Scientist: The target is a winged helix-turn-helix domain-containing protein from Moraxella, possibly just one domain of it.

Its sequence is: MNNKQSNQITHADAVMAELAKGRHISYREMIIELGINHPKDIILKLRKAGQPIERYRVNHANGKHHYNFYLA

The starting binder is a nanobody: QVQLVESGGGLVQAGDSLRLSCAASGRTDLIGYVAWFRQAPGKEREFVAAINWKDRKTYYADSVRGRFTISKDNAKNTVNLRMNSLKSEDTAIYYCAAVFYVSLSALRNPDLYAYWGQGTQVTVSS

The two are predicted to dock like this:
């Protein structure tokens, strides 16, 4: 994408804004609330940019799980 | 997580210079950018200038380019805005703001900055 379009908020901007508020956010919430199709790529990008993003596992009664991400 | 304190505002005449300082404390290791925004009465906050905390690359609004200089001095954790050739339209409350991460396309958007100072008034009389 061309960076010549100033003032556009990227997906990385949106995720980082939530994390900076102290929110713990899951991939599903990134997809549903922020409209992000590939949230794993966004987390990787932010970590590469030096943001100390950590995660923890949440186990469900049905044997499935998800991760919540937060700014350490 | 970051505290910002502005200083250096005042009343000056058109054509004068003024220097604002922004002292940062707390989790300054996480700062990506520090920016100055300004707000005149009845108007929305307006981007003035920003500096990348690590590599010190600078960015300016067109309205101030060539007149204002943003810098981070050798004393860690302080960002300065030197304002030359001041005009009446520069009258505003000037705010220092910090963000841990923002893309270049959103750098000028005040809504993405998580930490703000209390502001310092600059008044330019004709």
């Amino acid at each position: 994408m061309n960076n010549k379009q100033s003032n556009q908020i990227t997906h990385a901007d949106a995720v980082m804004a939530e994390l900076a508020k102290g929110r713990h956010i899951s991939y599903r919430e990134m997809i549903i609330e922020l409209g992000i199709n590939h949230p794993k790529d966004i987390i990787l990008k932010l970590r590469k940019a030096g943001q100390p993003i950590e995660r923890y596992r949440v186990n469900h009664a049905n044997g499935k799980h998800h991760y919540n991400f937060y700014l350490a | 997580q970051v505290q910002l304190v502005e200083s250096g505002g005042g009343l000056v005449q058109a054509g004068d210079s003024l220097r604002l300082s922004c002292a940062a404390s707390g989790r300054t290791d996480l700062i990506g950018y520090v920016a100055w925004f300004r707000q005149a009465p009845g108007k929305e906050r307006e981007f003035v200038a920003a500096i990348n905390w690590k590599d010190r690359k600078t960015y300016y609004a067109d309205s101030v380019r060539g007149r204002f200089t943003i810098s981070k001095d050798n004393a860690k954790n302080t960002v300065n805005l030197r304002m030359n050739s001041l005009k009446s339209e520069d009258t505003a409350i000037y705010y220092c703001a910090a963000v841990f991460y923002v893309s270049l396309s959103a750098l000028r958007n005040p809504d993405l900055y998580a930490y703000w100072g209390q502001g310092t008034q600059v008044t330019v009389s004709s």

Where on the target does it sit?

Colleague: It covers helical stretches from Ala12 to Lys21 and Lys45 to Ala49, their neighbouring loops and the C-terminal end. All structures and outcomes here are computed predictions, untested by experiment. Numbering runs sequentially along each chain, with no antibody scheme.

The binder's CDR3 loop makes most contacts. Its Phe100 and Tyr101 meet a largely nonpolar patch around target Met16, its Ser103 hydrogen-bonds to target Asp13, and its Ala106 and Leu112 rest against target Ile9.

Scientist: The first round mutates the binder with p.Leu30Trp in CDR1 and p.Val102Ile in CDR3. What happens?

Colleague: The pair is expected to reduce affinity. Tryptophan lies against target Pro52 as leucine does, and isoleucine still only grazes target Asp13. Binder Tyr101 even gains contact with that aspartate, so the contacts don't explain the decline.

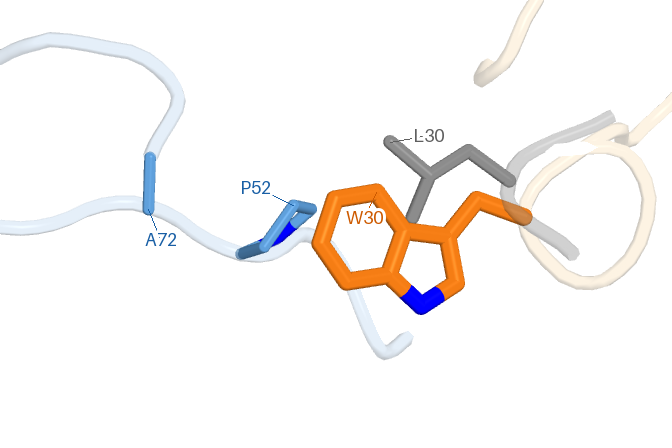
Close-up of p.Leu30Trp, with the old side chain gray, the new one orange, and target Pro52 and Ala72 blue. The close-ups each come from a single predicted structure, whose polar contacts are dashed; the description keeps to bonds found in a majority of the models.

Scientist: What about p.Ser103Tyr with p.Tyr115Phe, both in CDR3?

Colleague: That variant is far less likely to bind, by the model, and has no reliable placement. Tyrosine may be too bulky where serine bonds to target Asp13, though the other mutation, beside target Ala20, could contribute.

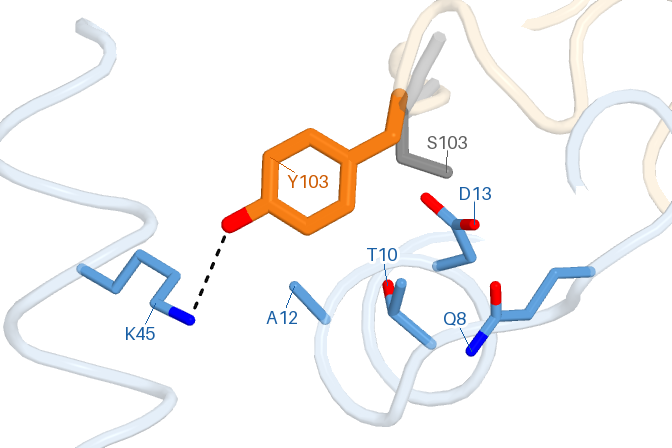
The p.Ser103Tyr mutation near target Thr10, Ala12 and Asp13.

Scientist: And p.Leu30Phe, p.Phe100Tyr, p.Val102Ile and p.Ser103Thr together?

Colleague: The modelled interface deteriorates sharply, so the starting design stays. The mutated positions keep their contacts, and threonine adds packing, but binder Ser105 loses its backbone-to-backbone hydrogen bonds with target Asn7 and Gln8. The loop may shift, though no single mutation can be blamed.

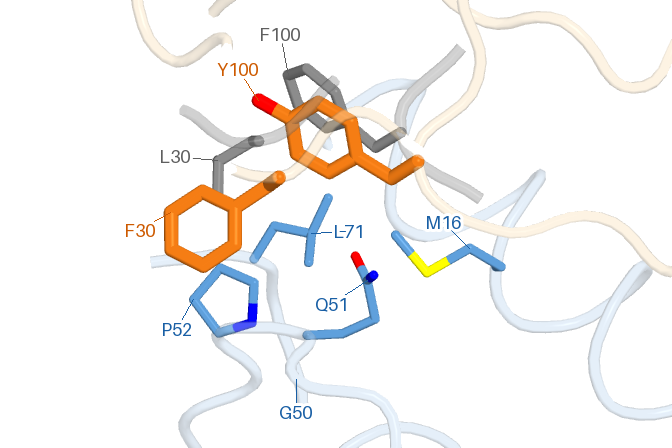
The p.Phe100Tyr and p.Leu30Phe mutations with target Met16, Gln51, Pro52 and Leu71.

Scientist: How do p.Phe100Leu and p.Asn109Thr, in CDR3, fare?

Colleague: They are expected to enhance affinity, and both carry forward. Leucine keeps the contact with target Met16 and the backbone hydrogen bond to target Gln51, while letting go of target Leu71. Threonine, like asparagine, just brushes target Ile9, and binder Ser105 loses its bond to target Asn7. These contacts offer no clear reason for the gain.

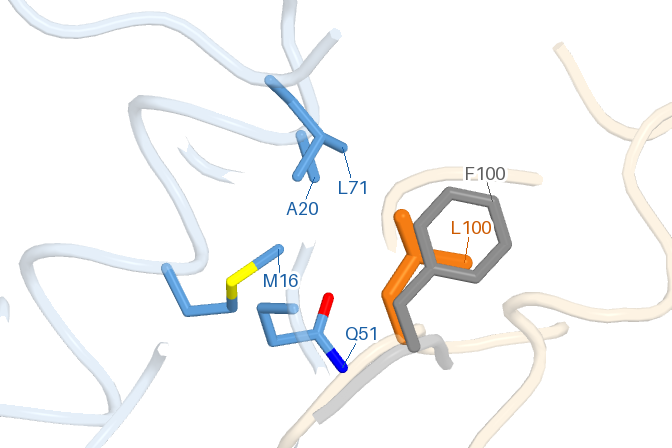
The p.Phe100Leu mutation among target Met16, Ala20, Gln51 and Leu71.

Scientist: On that design, what do p.Tyr101Trp, p.Ser103Tyr, p.Ser105Asn and p.Leu112Ile do?

Colleague: By the model, binding becomes much less likely. No dependable pose emerges. The original residues span the site from target Gln8 and Ile9 to Leu46 and Ala49, and enlarging three of them may crowd it.

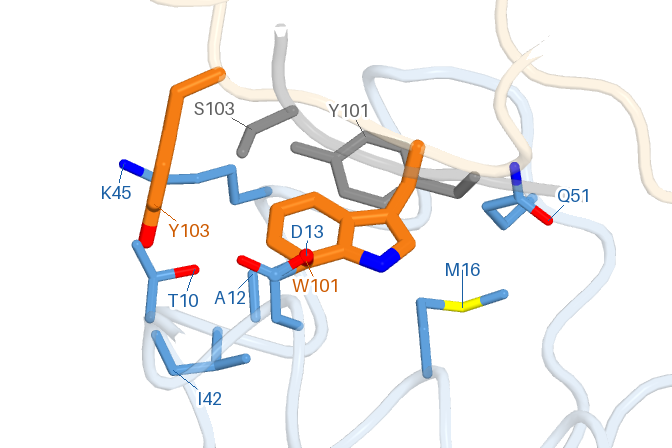
The p.Tyr101Trp and p.Ser103Tyr mutations near target Ala12, Asp13 and Met16.

Scientist: What does p.Ser103Thr do alone?

Colleague: Predicted affinity is about the same, and the mutation isn't kept. Threonine retains a hydroxyl and the hydrogen bonds to target Asp13, and with its extra methyl it presses against target Thr10 and Asp13. Meanwhile binder Leu100 gains contact with target Ala20 but loses its bond to target Gln51, so the changes may cancel.

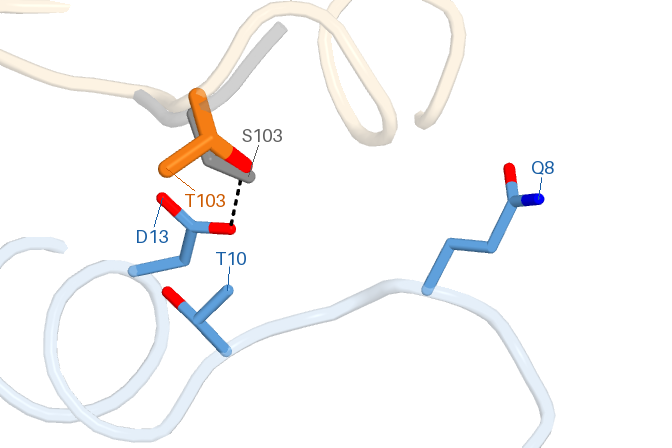
The p.Ser103Thr mutation beside target Gln8, Thr10 and Asp13.

Scientist: How about p.Leu30Ile with p.Ala106Val?

Colleague: A large drop in affinity is expected, and the binder's position becomes uncertain. Beforehand, leucine touches target Pro52 and alanine touches target Ile9. Both replacements branch close to the backbone, which might fit poorly at either spot.

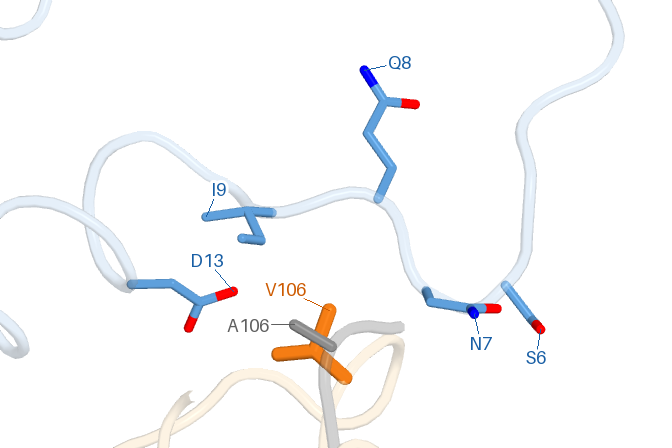
The p.Ala106Val mutation near target Asn7, Gln8 and Ile9.

Scientist: This round combines p.Arg27Phe in CDR1 with p.Leu100Ala, p.Tyr101Leu and p.Ser103Arg. What is the result?

Colleague: It is far less likely to bind, by the model, with no trustworthy pose. Shrinking both residues that cover target Met16 probably removes packing. Arginine complements target Asp13 in charge, but may be too long to replace serine.

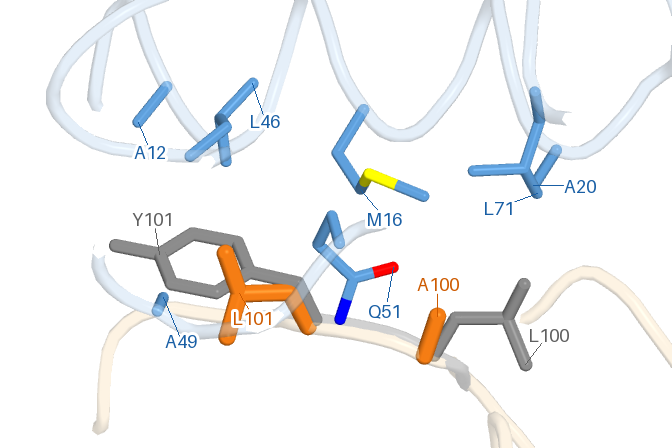
The p.Tyr101Leu and p.Leu100Ala mutations, laid onto the earlier design's pose, with target Met16, Leu46 and Ala49.

Scientist: And p.Arg27Tyr, p.Leu100Pro, p.Tyr101Phe and p.Tyr115Gly?

Colleague: These are expected to reduce affinity greatly, and the new contacts can't be assigned. In the best design so far, binder Leu100 bonds through its backbone to target Gln51, and binder Tyr115 bonds to the backbone of target Ala20. Proline lacks a backbone NH and glycine a side chain, so both links could suffer.

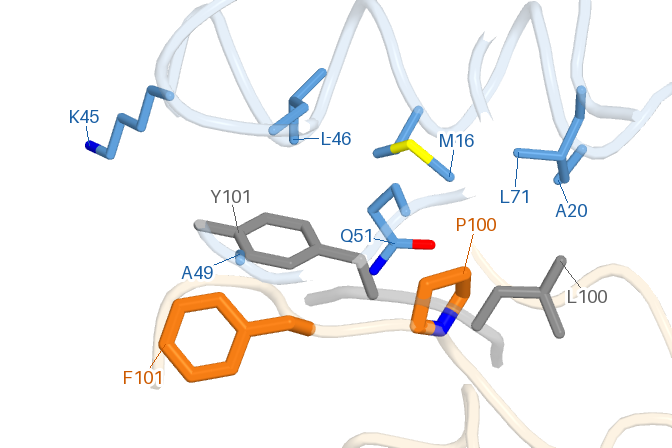
The p.Tyr101Phe and p.Leu100Pro mutations with target Met16, Leu46 and Gln51.

Scientist: What about p.Tyr101Phe by itself?

Colleague: The modelled interface deteriorates badly. The ring still lies against target Ala12, Met16, Leu46 and Ala49, but no longer touches target Gln51. Only the hydroxyl is removed, which suggests that this mostly nonpolar patch favors a ring with a polar tip.

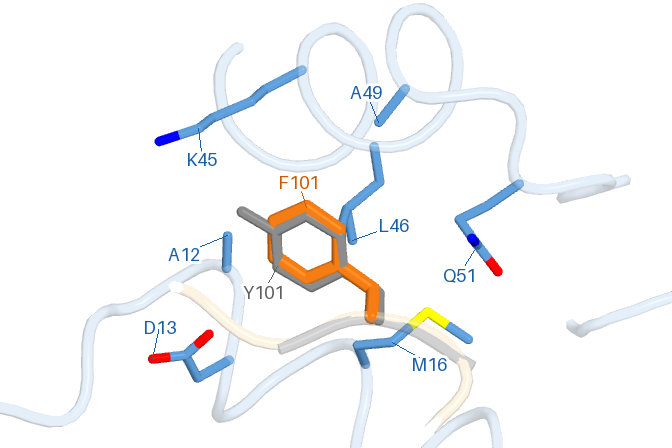
The p.Tyr101Phe mutation among target Ala12, Met16, Leu46, Ala49 and Gln51.

Scientist: What comes of p.Gly32Ala in CDR1?

Colleague: The modelled interface improves, making this the best design so far. Neither residue has a lasting contact with the target. However, binder Leu30 gains a backbone hydrogen bond to target Gln51, and binder Tyr101 now touches target Asp13. Alanine is less flexible than glycine, so it may help by steadying the loops.

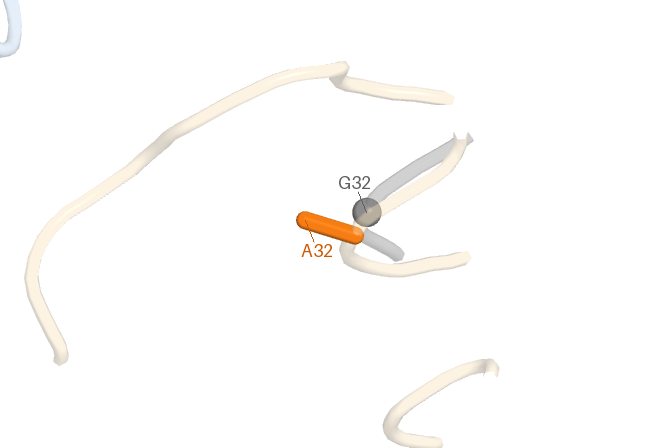
The p.Gly32Ala mutation, with no target residue close enough to draw.

Scientist: With that carried forward, how do p.Leu100Tyr and p.Tyr101Leu fare?

Colleague: The swap makes binding much less likely, by the model, and leaves the pose unresolved. The neighbours both contact target Met16 but seem not to be interchangeable. Leucine may be unable to span target Ala12 to Ala49 as the tyrosine ring does.

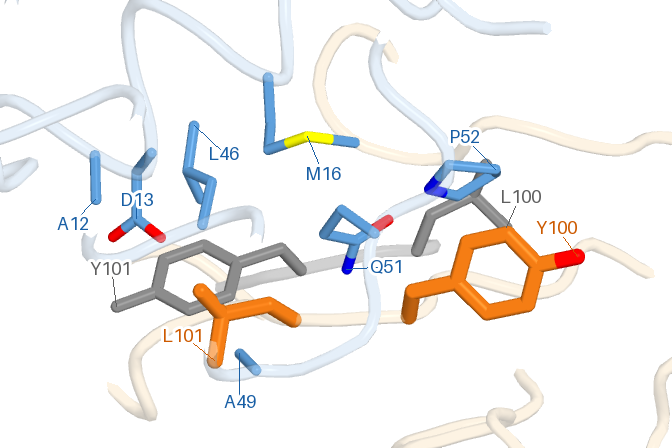
The p.Tyr101Leu and p.Leu100Tyr mutations near target Ala12, Met16, Leu46 and Gln51.

Scientist: And p.Leu30Asn with p.Leu100Ile?

Colleague: Affinity is expected to fall steeply. Isoleucine adds contact with target Ala20 and Leu71, but asparagine loses both the packing against target Pro52 and the bond to target Gln51. Binder Tyr101 also leaves target Ala49, and binder Tyr115 loses its bond to target Ala20. A polar amide probably suits the proline ring poorly, though either mutation could be responsible.

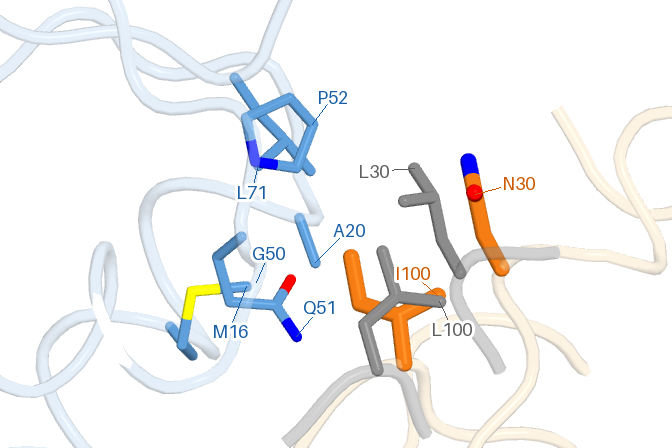
The p.Leu100Ile and p.Leu30Asn mutations with target Met16, Ala20, Gln51 and Pro52.

Scientist: What does p.Ser103Thr do now that the binder has Ala32?

Colleague: Here it is expected to reduce affinity. It again keeps the bonds to target Asp13 and adds packing there and at target Thr10, but binder Leu30 loses its backbone bond to target Gln51. That distant loss may outweigh the local gain.

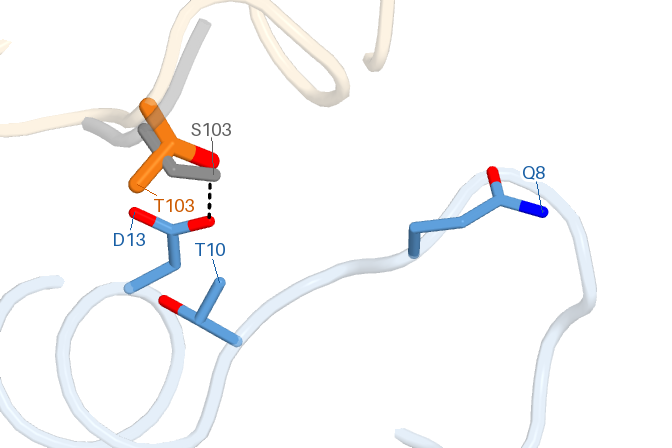
The p.Ser103Thr mutation with target Gln8, Thr10 and Asp13.

Scientist: And p.Tyr101Phe on the same background?

Colleague: That design is less likely to bind, by the model. Phenylalanine keeps the nonpolar contacts but loses target Asp13. On both backgrounds, then, removing the hydroxyl costs contact with a polar residue, which may explain the preference for tyrosine.

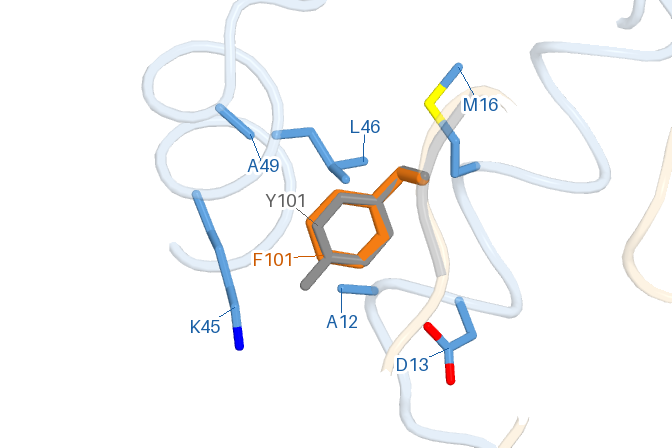
The p.Tyr101Phe mutation beside target Ala12, Asp13, Met16 and Leu46.

Scientist: What happens with p.Tyr115Leu?

Colleague: It is expected to reduce affinity severely, and the binder can't be placed reliably. Leucine's side chain cannot replace tyrosine's hydrogen bond to the backbone of target Ala20. That bond may be an anchor, although the ring could also support the loop's shape.

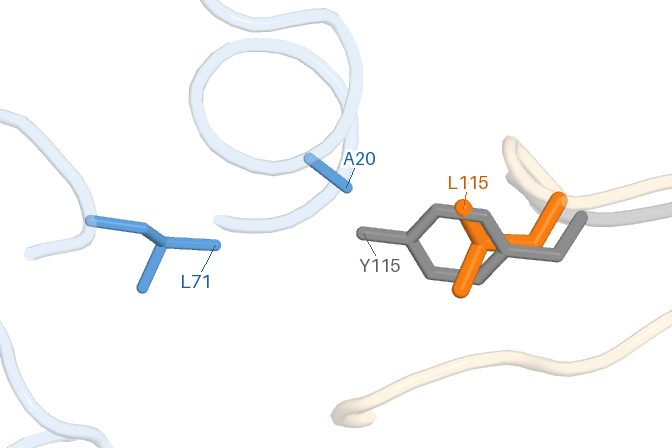
The p.Tyr115Leu mutation near target Ala20 and Leu71.

Scientist: How about p.Leu100Ala with p.Tyr115Ile?

Colleague: The modelled interface deteriorates greatly. Alanine keeps the backbone bond to target Gln51 but no longer reaches target Met16, and isoleucine loses the bond to target Ala20. Binder Leu30 also parts from target Gln51 and Pro52, and binder Ala114 from target Ala20, suggesting that this whole side loosens.

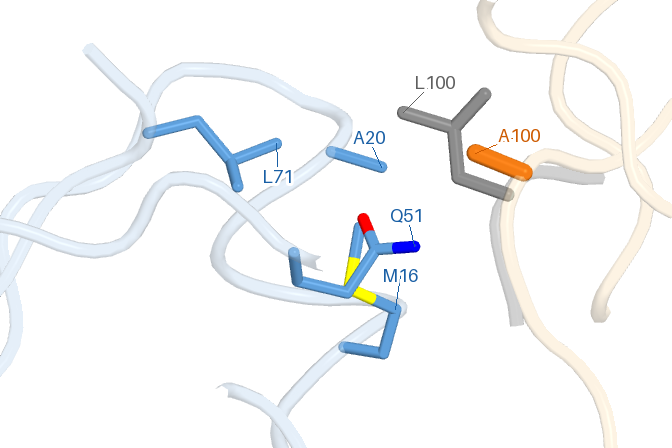
The p.Leu100Ala mutation among target Met16, Ala20, Gln51 and Leu71.

Scientist: What does p.Tyr101Asp do?

Colleague: By the model, it is far less likely to bind, and no convincing pose remains. A short, negatively charged side chain is probably a poor substitute for a ring against target Met16 and Leu46, and target Asp13 might repel it.

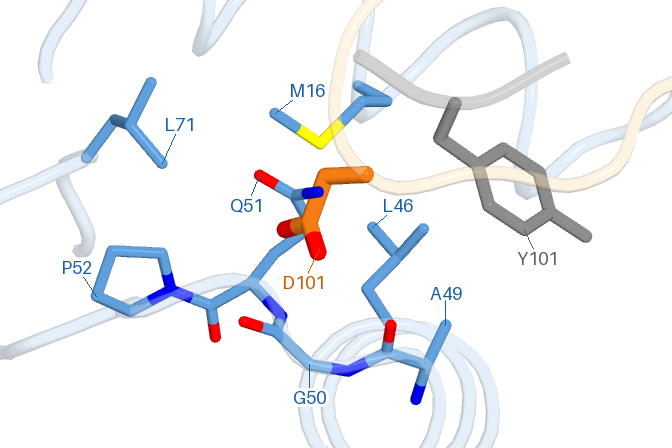
The p.Tyr101Asp mutation, laid onto the earlier design's pose, with target Met16, Leu46, Ala49 and Gln51.

Scientist: This round has p.Asp29Ser and p.Tyr33Phe in CDR1, with p.Ser103Thr and p.Arg108Gly in CDR3. How does it compare?

Colleague: The combination is expected to enhance affinity, and all four are kept. Binder positions 29, 33 and 108 make no persistent target contact before or after. Threonine adds its usual packing against target Thr10 and Asp13 and preserves the hydrogen bonds. Since it doesn't help alone, the other mutations may act through loop shape or charge, but the credit can't be divided.

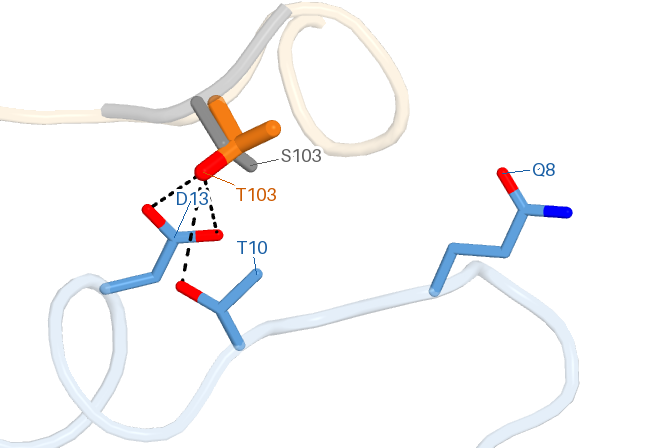
The p.Ser103Thr mutation near target Gln8, Thr10 and Asp13.

Scientist: Which design is best overall?

Colleague: That one, which also carries p.Gly32Ala, p.Phe100Leu and p.Asn109Thr. By the model, it is far more likely to bind than the starting design, and its interface is predicted with confidence.

Its sequence is: QVQLVESGGGLVQAGDSLRLSCAASGRTSLIAFVAWFRQAPGKEREFVAAINWKDRKTYYADSVRGRFTISKDNAKNTVNLRMNSLKSEDTAIYYCAAVLYVTLSALGTPDLYAYWGQGTQVTVSS

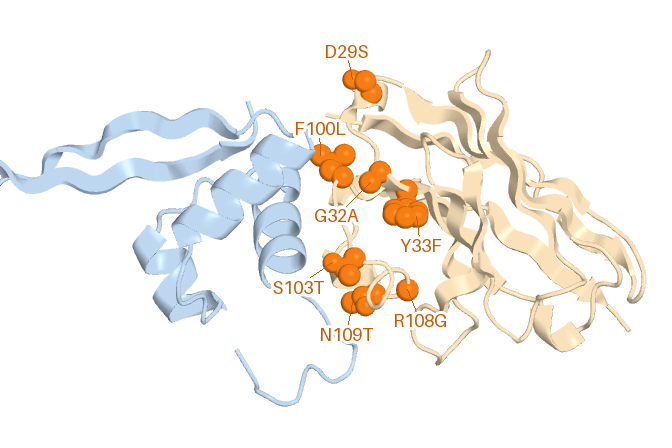
The whole final complex, with the target pale blue, the binder pale orange, and side chains that differ from the start as orange spheres.

Scientist: So what does this target want from a binder?

Colleague: The predictions favor tyrosine at binder position 101, spanning target Ala12, Asp13, Met16, Leu46 and Ala49, and another at 115, bonding to the backbone of target Ala20. Single mutations support both choices.

On evidence from combined mutations, they favor leucine at binder positions 100 and 30, against target Met16 and Pro52 respectively, with both backbones bonding to target Gln51. Binder position 103 suits a small hydroxyl side chain facing target Asp13, serine or threonine depending on context. Nearby, binder Ser105 bonds to target Gln8, while binder Ala106, Thr109 and Leu112 cover target Ile9. Away from the contacts, alanine is preferred to glycine at binder position 32.

The predictions argue against removing the hydroxyl of binder Tyr101, putting aspartate there, or making binder Tyr115 aliphatic. Less certainly, they disfavor a bulky residue at binder position 103, alanine or proline at 100, and asparagine at 30. Extra local packing seems a poor trade when it costs backbone hydrogen bonds elsewhere.